The target was a Cupin type-2 domain-containing protein from Halobacteria.

Target sequence: MATMEKVSLDAVESRMGPASVKRALAGPLGTDNIALNHYELAPGESFGFGYHRHPDQEEVFLVQSGTATFETEDGDVRVGAGEAIRFAPGEWQRGHNEGDERVVALALGAPQEMGDTDMLRHCEECGGRTHNYVEMTANRDALVTRCAECDAETGRFT

Starting binder sequence: SLQEDLEALIELADKIFQEMVIFDGSSETWDDFFDKLIKFASKVSGKLLDAAEYLQEFQREHPGELSDLQMYKFAMEYLEKVAE

Predicted complex (target, then binder):
């Protein structure tokens, strides 16, 4: 079995999602205990699909350039280049780019598997934040987020 | 039946694909995705197995040419076509 692995970011394919670039490094590196994702967020983009928590996984973001804003239970926290933020298992968070510059960041999770995730998004039909789920459209042209209360589409990602 | 086997394979594929693009730390390569489909198909249908193996080779020969959704849509449509 391999003991040391090296990968160039340029060699890792970007995964689809709410961020312009998400490069999942756990597979190429062969990690067993941590998740690693390298992100680039254009203005207005987010790391994830909504305000969410991971019941079993702690998560750390290290910002390499730009400034990310993290919505938390205690208000917004800005994390700039050279800074890191940690969320313990079960803490709610939503990281996004409110600025005019691209955000480049590394995200780490441990243990590697997220487990079940609670996610909230604003539902226009219900008039507030509701639990949402992610599904693929029937014709497979997008991932969508839907309100779990009324099934209204709340987001669309290609 | 072949149609029932196809439906089960697509259900598996949908689960794996969503994990691949949504969940951190899962298997992140198309090779891993198709390995799982091949493993399932090998237990149920030679026709679906041949199709899954073709798709894995196609992806290997065309790295980065299709987005995640484009590759996934192509793969599922191909499996559906083979099972008609």
């Amino acid at each position: 079995m391999a003991t040391m692995e090296k990968v160039s970011l340029d060699a890792v394919e970007s995964r689809m999602g709410p961020a312009s670039v998400k490069r999942a490094l756990a597979g190429p590196l062969g990690t067993d205990n941590i998740a690693l994702n390298h992100y680039e967020l254009a203005p207005g983009e987010s790391f994830g699909f909504g305000y969410h928590r991971h019941p079993d996984q702690e998560e750390v973001f290290l910002v390499q350039s730009g400034t990310a804003t993290f919505e938390t239970e205690d208000g917004d926290v800005r994390v700039g280049a050279g800074e890191a933020i940690r969320f313990a298992p079960g803490e709610w968070q939503r990281g996004h780019n409110e600025g005019d510059e691209r955000v480049v960041a590394l995200a780490l999770g441990a243990p590697q598997e997220m487990g079940d995730t609670d996610m909230l998004r604003h539902c226009e039909e219900c008039g507030g934040r509701t639990h949402n789920y992610v599904e693929m459209t029937a014709n497979r042209d997008a991932l969508v987020t839907r309100c779990a209360e009324c099934d209204a589409e709340t987001g669309r990602f290609t | 039946s072949l149609q029932e086997d196809l439906e089960a394979l697509i259900e598996l594929a949908d689960k794996i694909f969503q994990e691949m693009v949504i969940f951190d730390g899962s298997s992140e390569t198309w090779d891993d995705f198709f390995d799982k489909l091949i493993k399932f198909a090998s237990k149920v249908s030679g026709k679906l197995l041949d199709a899954a193996e073709y798709l894995q080779e196609f992806q290997r020969e065309h790295p980065g040419e299709l987005s995640d959704l484009q590759m996934y849509k192509f793969a599922m449509e191909y499996l559906e076509k083979v099972a008609e």

All structures, and all gains, losses and ties in binding, were computed rather than measured.

## Mutant 1: D68->I

In the binder's fourth helix, D68 lay against target R15 and M16, forming a salt bridge with the arginine and a hydrogen bond to the methionine's backbone. In the model, D68->I rendered the binder far less sticky toward the target. No reliable bound arrangement emerged, plausibly because isoleucine can make neither polar interaction. The starting sequence remained the working design.

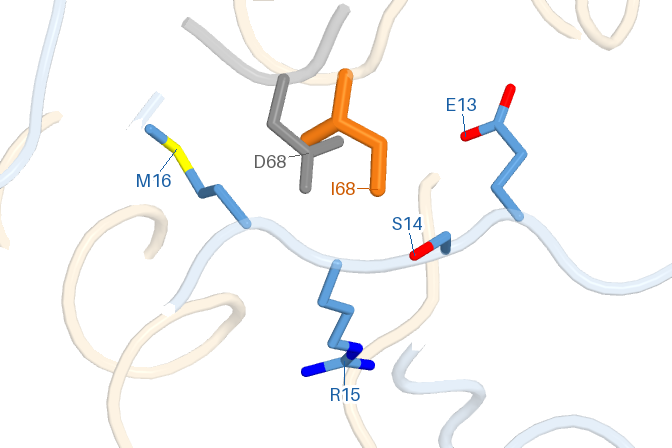
D68->I, with the old side chain gray, the new one orange, and target E13, S14, R15 and M16 blue. Only one of the repeated predictions is pictured each time, with dashes for its possible hydrogen bonds; the discussion ignores those that don't recur across predictions.

## Mutant 2: F23->Y/D68->M

Binder loop residue F23 touched target M114, while D68 paired with target R15. Together, F23->Y/D68->M amounted to a predicted downgrade to binding. Y23 still touched M114 and M68 rested on R15, but position 68's salt bridge and hydrogen bond were gone. That loss may have outweighed new contacts elsewhere, although neither mutation was tested alone.

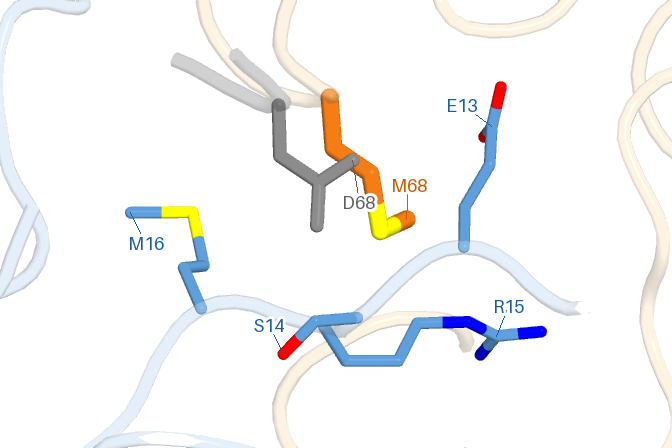
D68->M beside target E13, S14, R15 and M16.

## Mutant 3: Y72->D

Y72, in binder helix 4, leaned on target M136 and R140. Following Y72->D, the binder was predicted to bind much more weakly. It could not be placed with confidence, suggesting that a broad ring suited these long side chains better than a short acid, despite the arginine's positive charge.

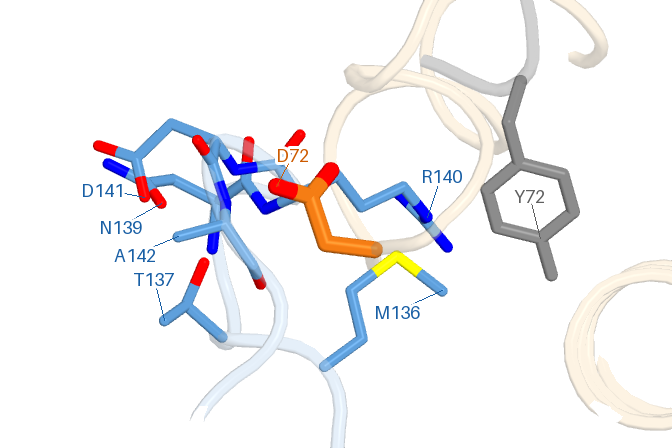
Y72->D laid onto the earlier design's pose, near target M136, N139 and R140.

## Mutant 4: W30->Q/E80->Q

W30, in binder helix 2, only grazed target E13 and R15, while E80 in helix 4 formed a salt bridge with target R140. Introducing W30->Q/E80->Q gave a steep decline in computed binding. No dependable complex resulted. Glutamine lacks the charge for that bridge, and removing tryptophan may have disturbed the binder's own packing, but the effects could not be separated.

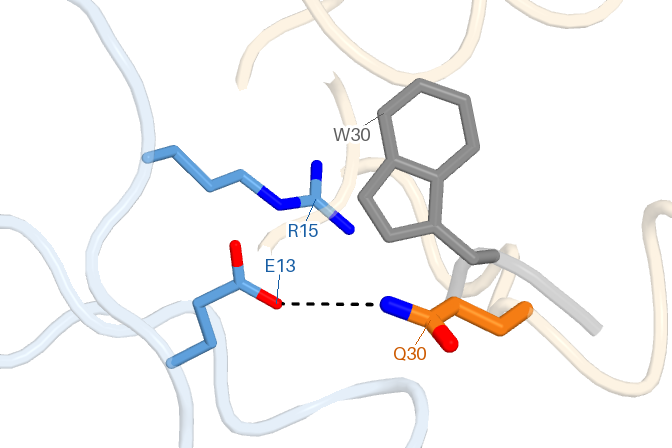
W30->Q near target E13 and R15.

## Mutant 5: F23->W

The binder's F23 had just one target partner, M114. F23->W made predicted binding stronger. Tryptophan kept that contact, reached target H52, H54, T117 and M119, and hydrogen-bonded through its backbone to target K22. Binder D24 also gained a hydrogen bond to target H54. The larger ring probably filled space that phenylalanine had left empty, and this mutant became the working design.

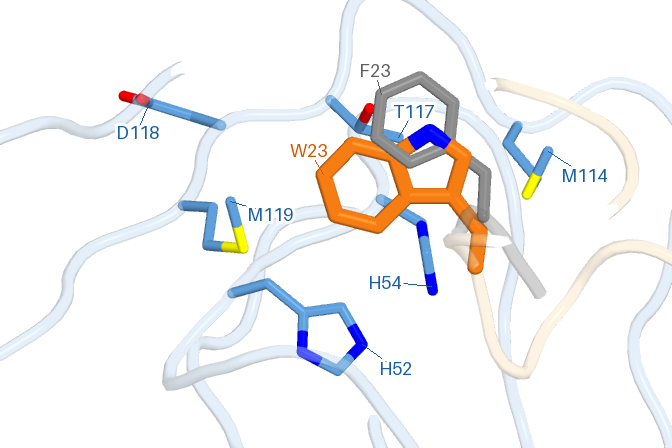
F23->W, with the old binder laid onto the new pose, among target H52, H54, M114, T117 and M119.

## Mutant 6: V21->E

V21, in binder helix 1, sat against target R15 and M16. As modelled, V21->E left the binder less sticky. Glutamate kept both contacts and added a hydrogen bond to the M16 backbone, while binder L69 lost target A142. The new bond may not have repaid the cost of drawing a charge away from water.

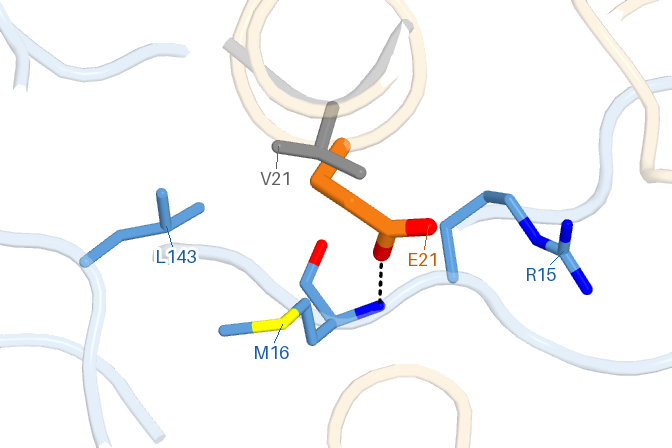
V21->E beside target R15, M16 and L143.

## Mutant 7: D24->A

Binder loop residue D24 hydrogen-bonded to target H52, H54 and Q93, and through its backbone to N37 and Y39. It also touched target F47 and lay near the like-charged E59. D24->A was a major downgrade to predicted binding. The binder's placement became uncertain, suggesting that relieving charge repulsion could not make up for losing the side chain's hydrogen bonds.

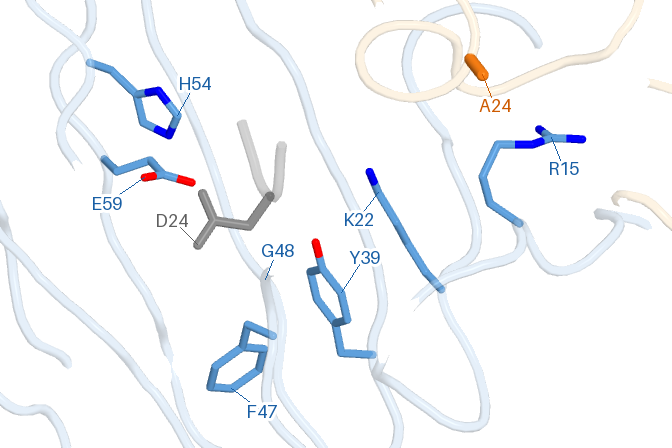
D24->A laid onto the earlier design's pose, near target Y39, F47, H54 and E59.

## Mutant 8: F17->L/E80->D

F17, in binder helix 1, nestled among target M16, M136 and L143, and binder E80 paired with target R140. After F17->L/E80->D, the binder was expected to bind far more weakly. L17 retained only M136, D80 made no lasting contact, and binder K73 slipped off R140. Despite gains elsewhere, both smaller side chains seemed to fall short of their partners, and either could have driven the decline.

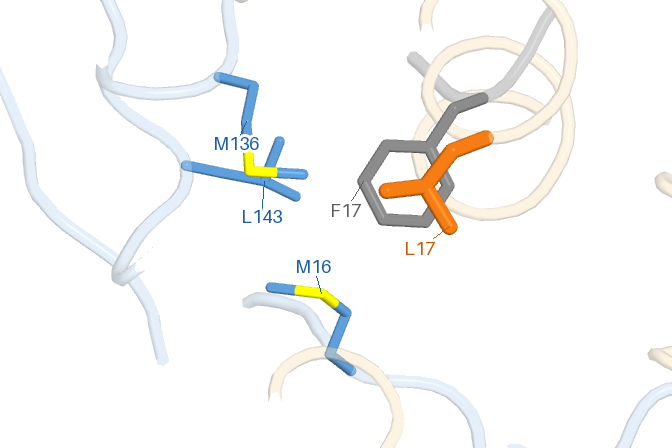
F17->L among target M16, M136 and L143.

## Mutant 9: I22->F

At the end of binder helix 1, I22 contacted target F49 and V134. Introducing I22->F produced essentially no shift in computed binding. The ring additionally reached target M119 and T145, and binder E19 met target M114. Isoleucine apparently served this hydrophobic patch well enough, and it stayed in the working design.

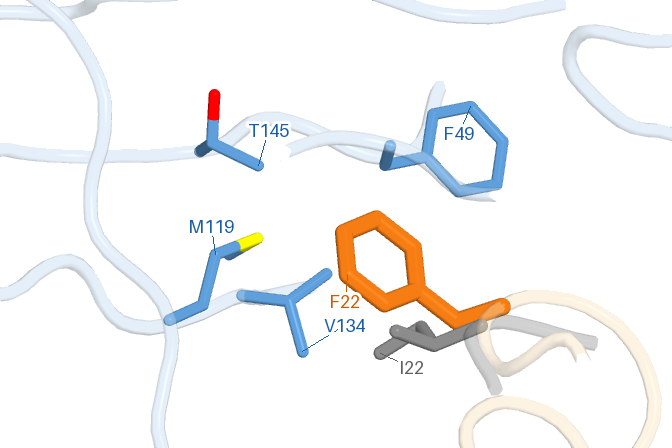
I22->F among target F49, M119, V134 and T145.

## Mutant 10: W23->G/D24->E

In the binder loop, W23 spread across target H52, H54, M114, T117 and M119, while D24 bonded to both histidines and target Q93. W23->G/D24->E made modelled binding much weaker. No convincing complex was found. Glycine removed the ring and probably loosened the loop, while the longer acid may have fitted poorly, but their separate costs were unknown.

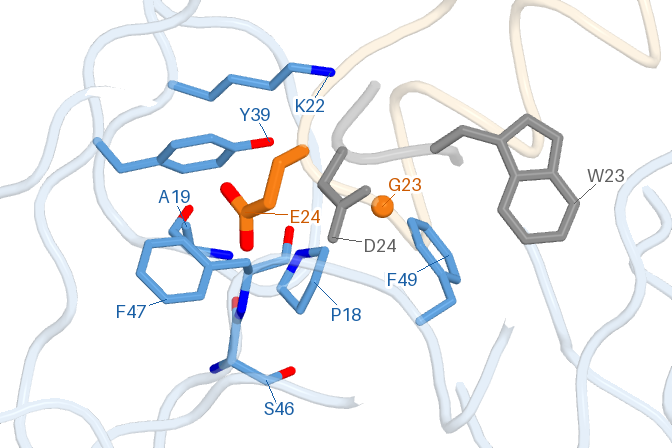
W23->G/D24->E laid onto the earlier design's pose, near target K22, Y39, F47 and F49.

## Mutant 11: V21->Y/S26->T

Binder V21 touched target R15 and M16, while S26, in the loop, touched target M114 and bonded through its backbone to K22 and N37. In the prediction, V21->Y/S26->T rendered the binder less sticky. Both positions kept their partners, T26 added a hydrogen bond to K22, and other contacts appeared, though binder M20 lost R15. These contacts did not readily explain the decline.

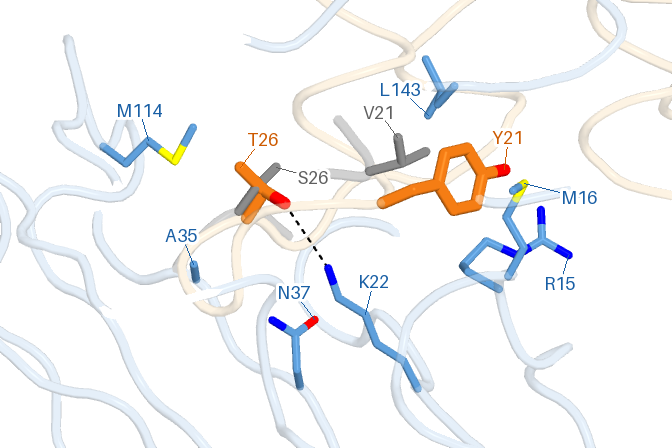
V21->Y/S26->T near target R15, M16, K22, N37 and M114.

## Mutant 12: L69->A

From binder helix 4, L69 reached target M16, M136, A142 and T158. L69->A counted as a downgrade to predicted binding. Alanine touched only target D141, and contacts shifted elsewhere, with binder D24 losing its bond to target H52. A methyl group was probably too small to fill the space between the methionines.

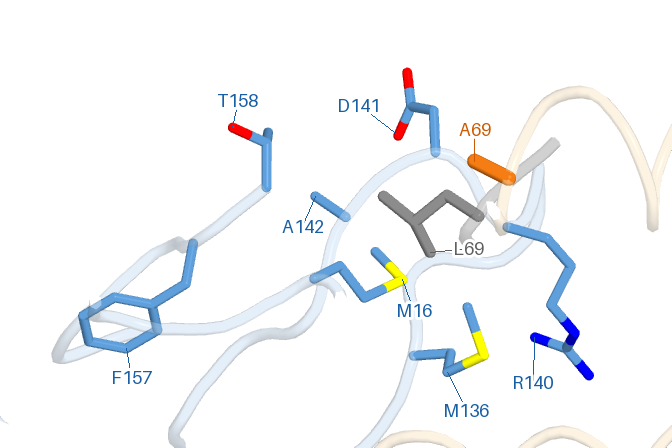
L69->A among target M16, M136, D141, A142 and T158.

## Mutant 13: P63->H

P63, in the loop before binder helix 4, merely brushed target E13. Following P63->H, the binder was predicted to bind about as strongly as before. Histidine lay against E13 and hydrogen-bonded to it and to the backbone of target A11, perhaps only replacing bonds to water. The mutation was not kept.

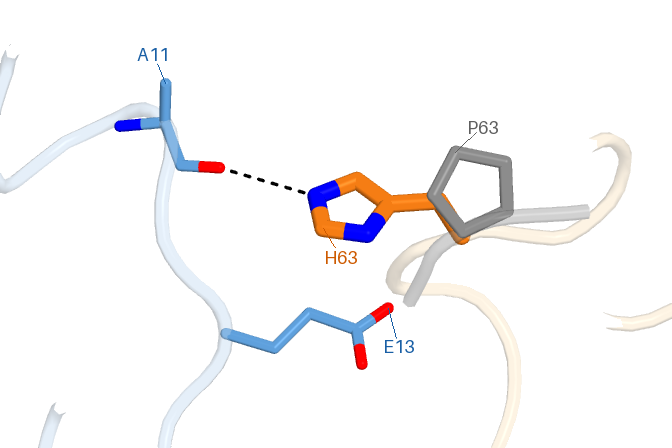
P63->H beside target A11 and E13.

## Mutant 14: D24->T

Binder D24 bonded to target H52, H54 and Q93, but held its negative charge close to target E59. Introducing D24->T brought an improvement in computed binding. Threonine kept both histidine bonds, added one to E59, and nestled against target F47, H52 and F61. It probably removed the repulsion while, unlike alanine, still offering a hydrogen-bonding group. T24 joined W23 in the working design.

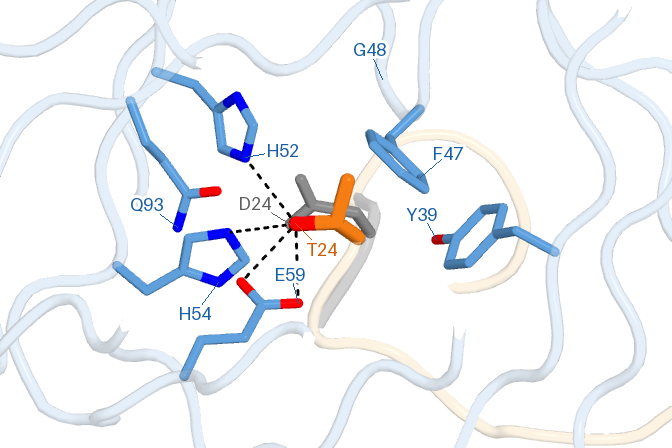
D24->T among target F47, H52, H54, E59 and Q93.

## Mutant 15: V21->L

Binder V21 still rested on target R15 and M16. V21->L made predicted binding far weaker. Leucine kept both partners and reached target L143, while binder F17 lost M16. Since the glutamate and tyrosine mutants also fared worse, larger side chains may have crowded this spot, though the contacts hardly explained so large a drop.

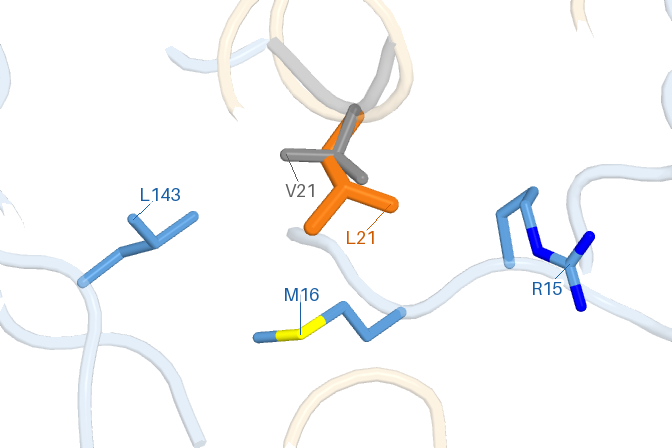
V21->L beside target R15, M16 and L143.

## Mutant 16: D14->E/E28->M

D14, in binder helix 1, scarcely reached target M136, and the backbone of binder loop residue E28 hydrogen-bonded to target R15. In the model, D14->E/E28->M rendered the binder stickier. E14 lay against M136 and bonded to its backbone, whereas M28 only skimmed target R15 and A24, and binder T24 lost target F61. Glutamate's extra reach may have helped, but neither mutation could be credited alone. Both entered the working design.

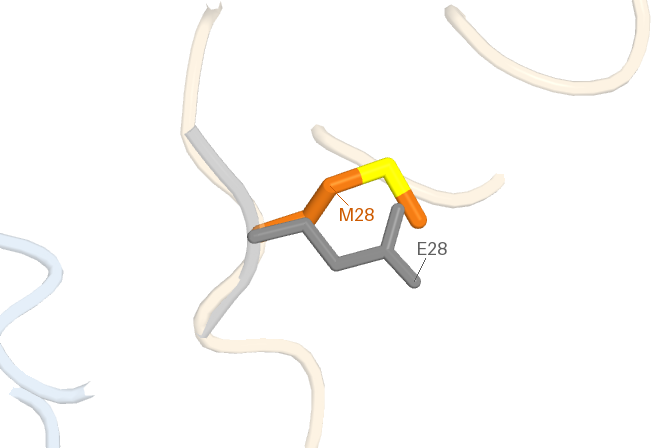
E28->M, with no target residue close enough to be drawn.

## Mutant 17: W23->F/E80->Q

Binder W23 now contacted target H52, M114, T117, D118 and M119, while E80 still paired with target R140. W23->F/E80->Q was a downgrade to modelled binding. Of those five partners, phenylalanine kept only M114 and T117, losing tryptophan's hydrogen bond to the latter, and Q80 hardly met R140. Mutant 5 suggested that the smaller ring contributed, and the lost salt bridge may have added to the cost.

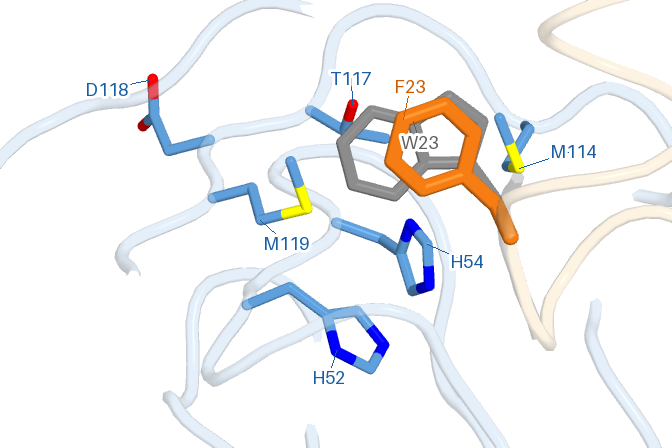
W23->F among target H52, M114, T117, D118 and M119.

## Mutant 18: Q18->I

Q18, in binder helix 1, touched target V134 and hydrogen-bonded to its backbone. After Q18->I, the binder was expected to bind about as well as before. Isoleucine kept the contact without the bond, while binder W23 and T24 picked up target H54, possibly offsetting the loss. The working design retained Q18.

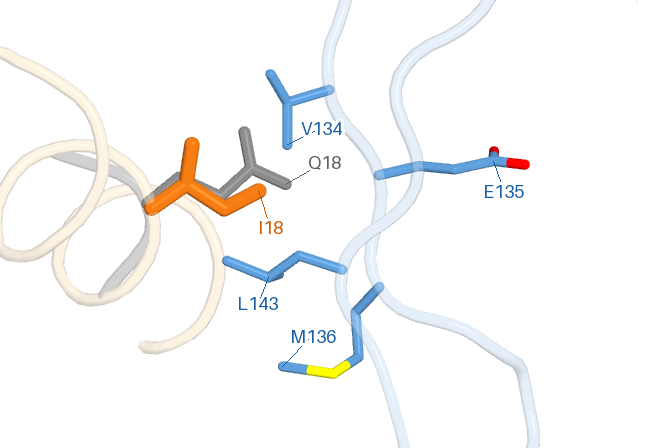
Q18->I near target V134, E135, M136 and L143.

## The final design

The best design was mutant 16, which differed from the start by D14->E/F23->W/D24->T/E28->M and was predicted to bind far more strongly.

Final binder sequence: SLQEDLEALIELAEKIFQEMVIWTGSSMTWDDFFDKLIKFASKVSGKLLDAAEYLQEFQREHPGELSDLQMYKFAMEYLEKVAE

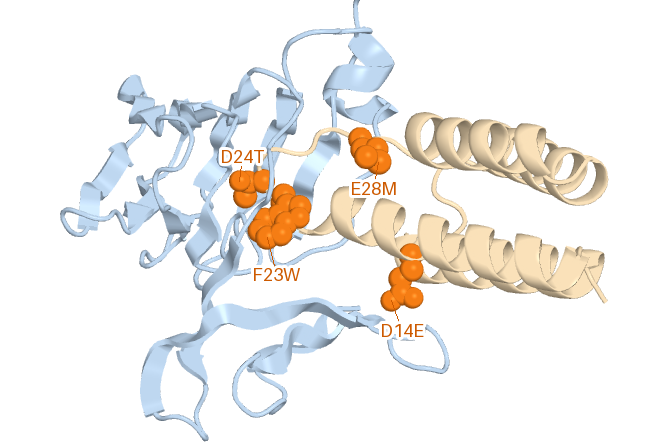
The whole final complex, with the target pale blue, the binder pale orange and the side chains that differ from the start as orange spheres.

## What the target wanted

In the binder's loop, the predictions favored tryptophan at 23, spanning target H52, M114 and M119, and a small, neutral hydrogen-bonding threonine at 24, beside target H52 and E59. Around target M16 and M136, they favored the bulky binder residues F17, L69 and Y72, with compact valine at 21. Binder position 22 accepted either isoleucine or phenylalanine. The binder's acids D68 and E80 complemented target R15 and R140, although F17 and E80 were changed only in double mutants, and E14 and M28 were likewise supported only as a pair.

The predictions argued against enlarging binder position 21, shrinking the aromatic and leucine anchors, making 68 hydrophobic, or stripping the polar group from 24. Extra contacts alone did not ensure a gain, and the favored side chains were those that appeared to match their target neighbors in size, charge and hydrogen bonding.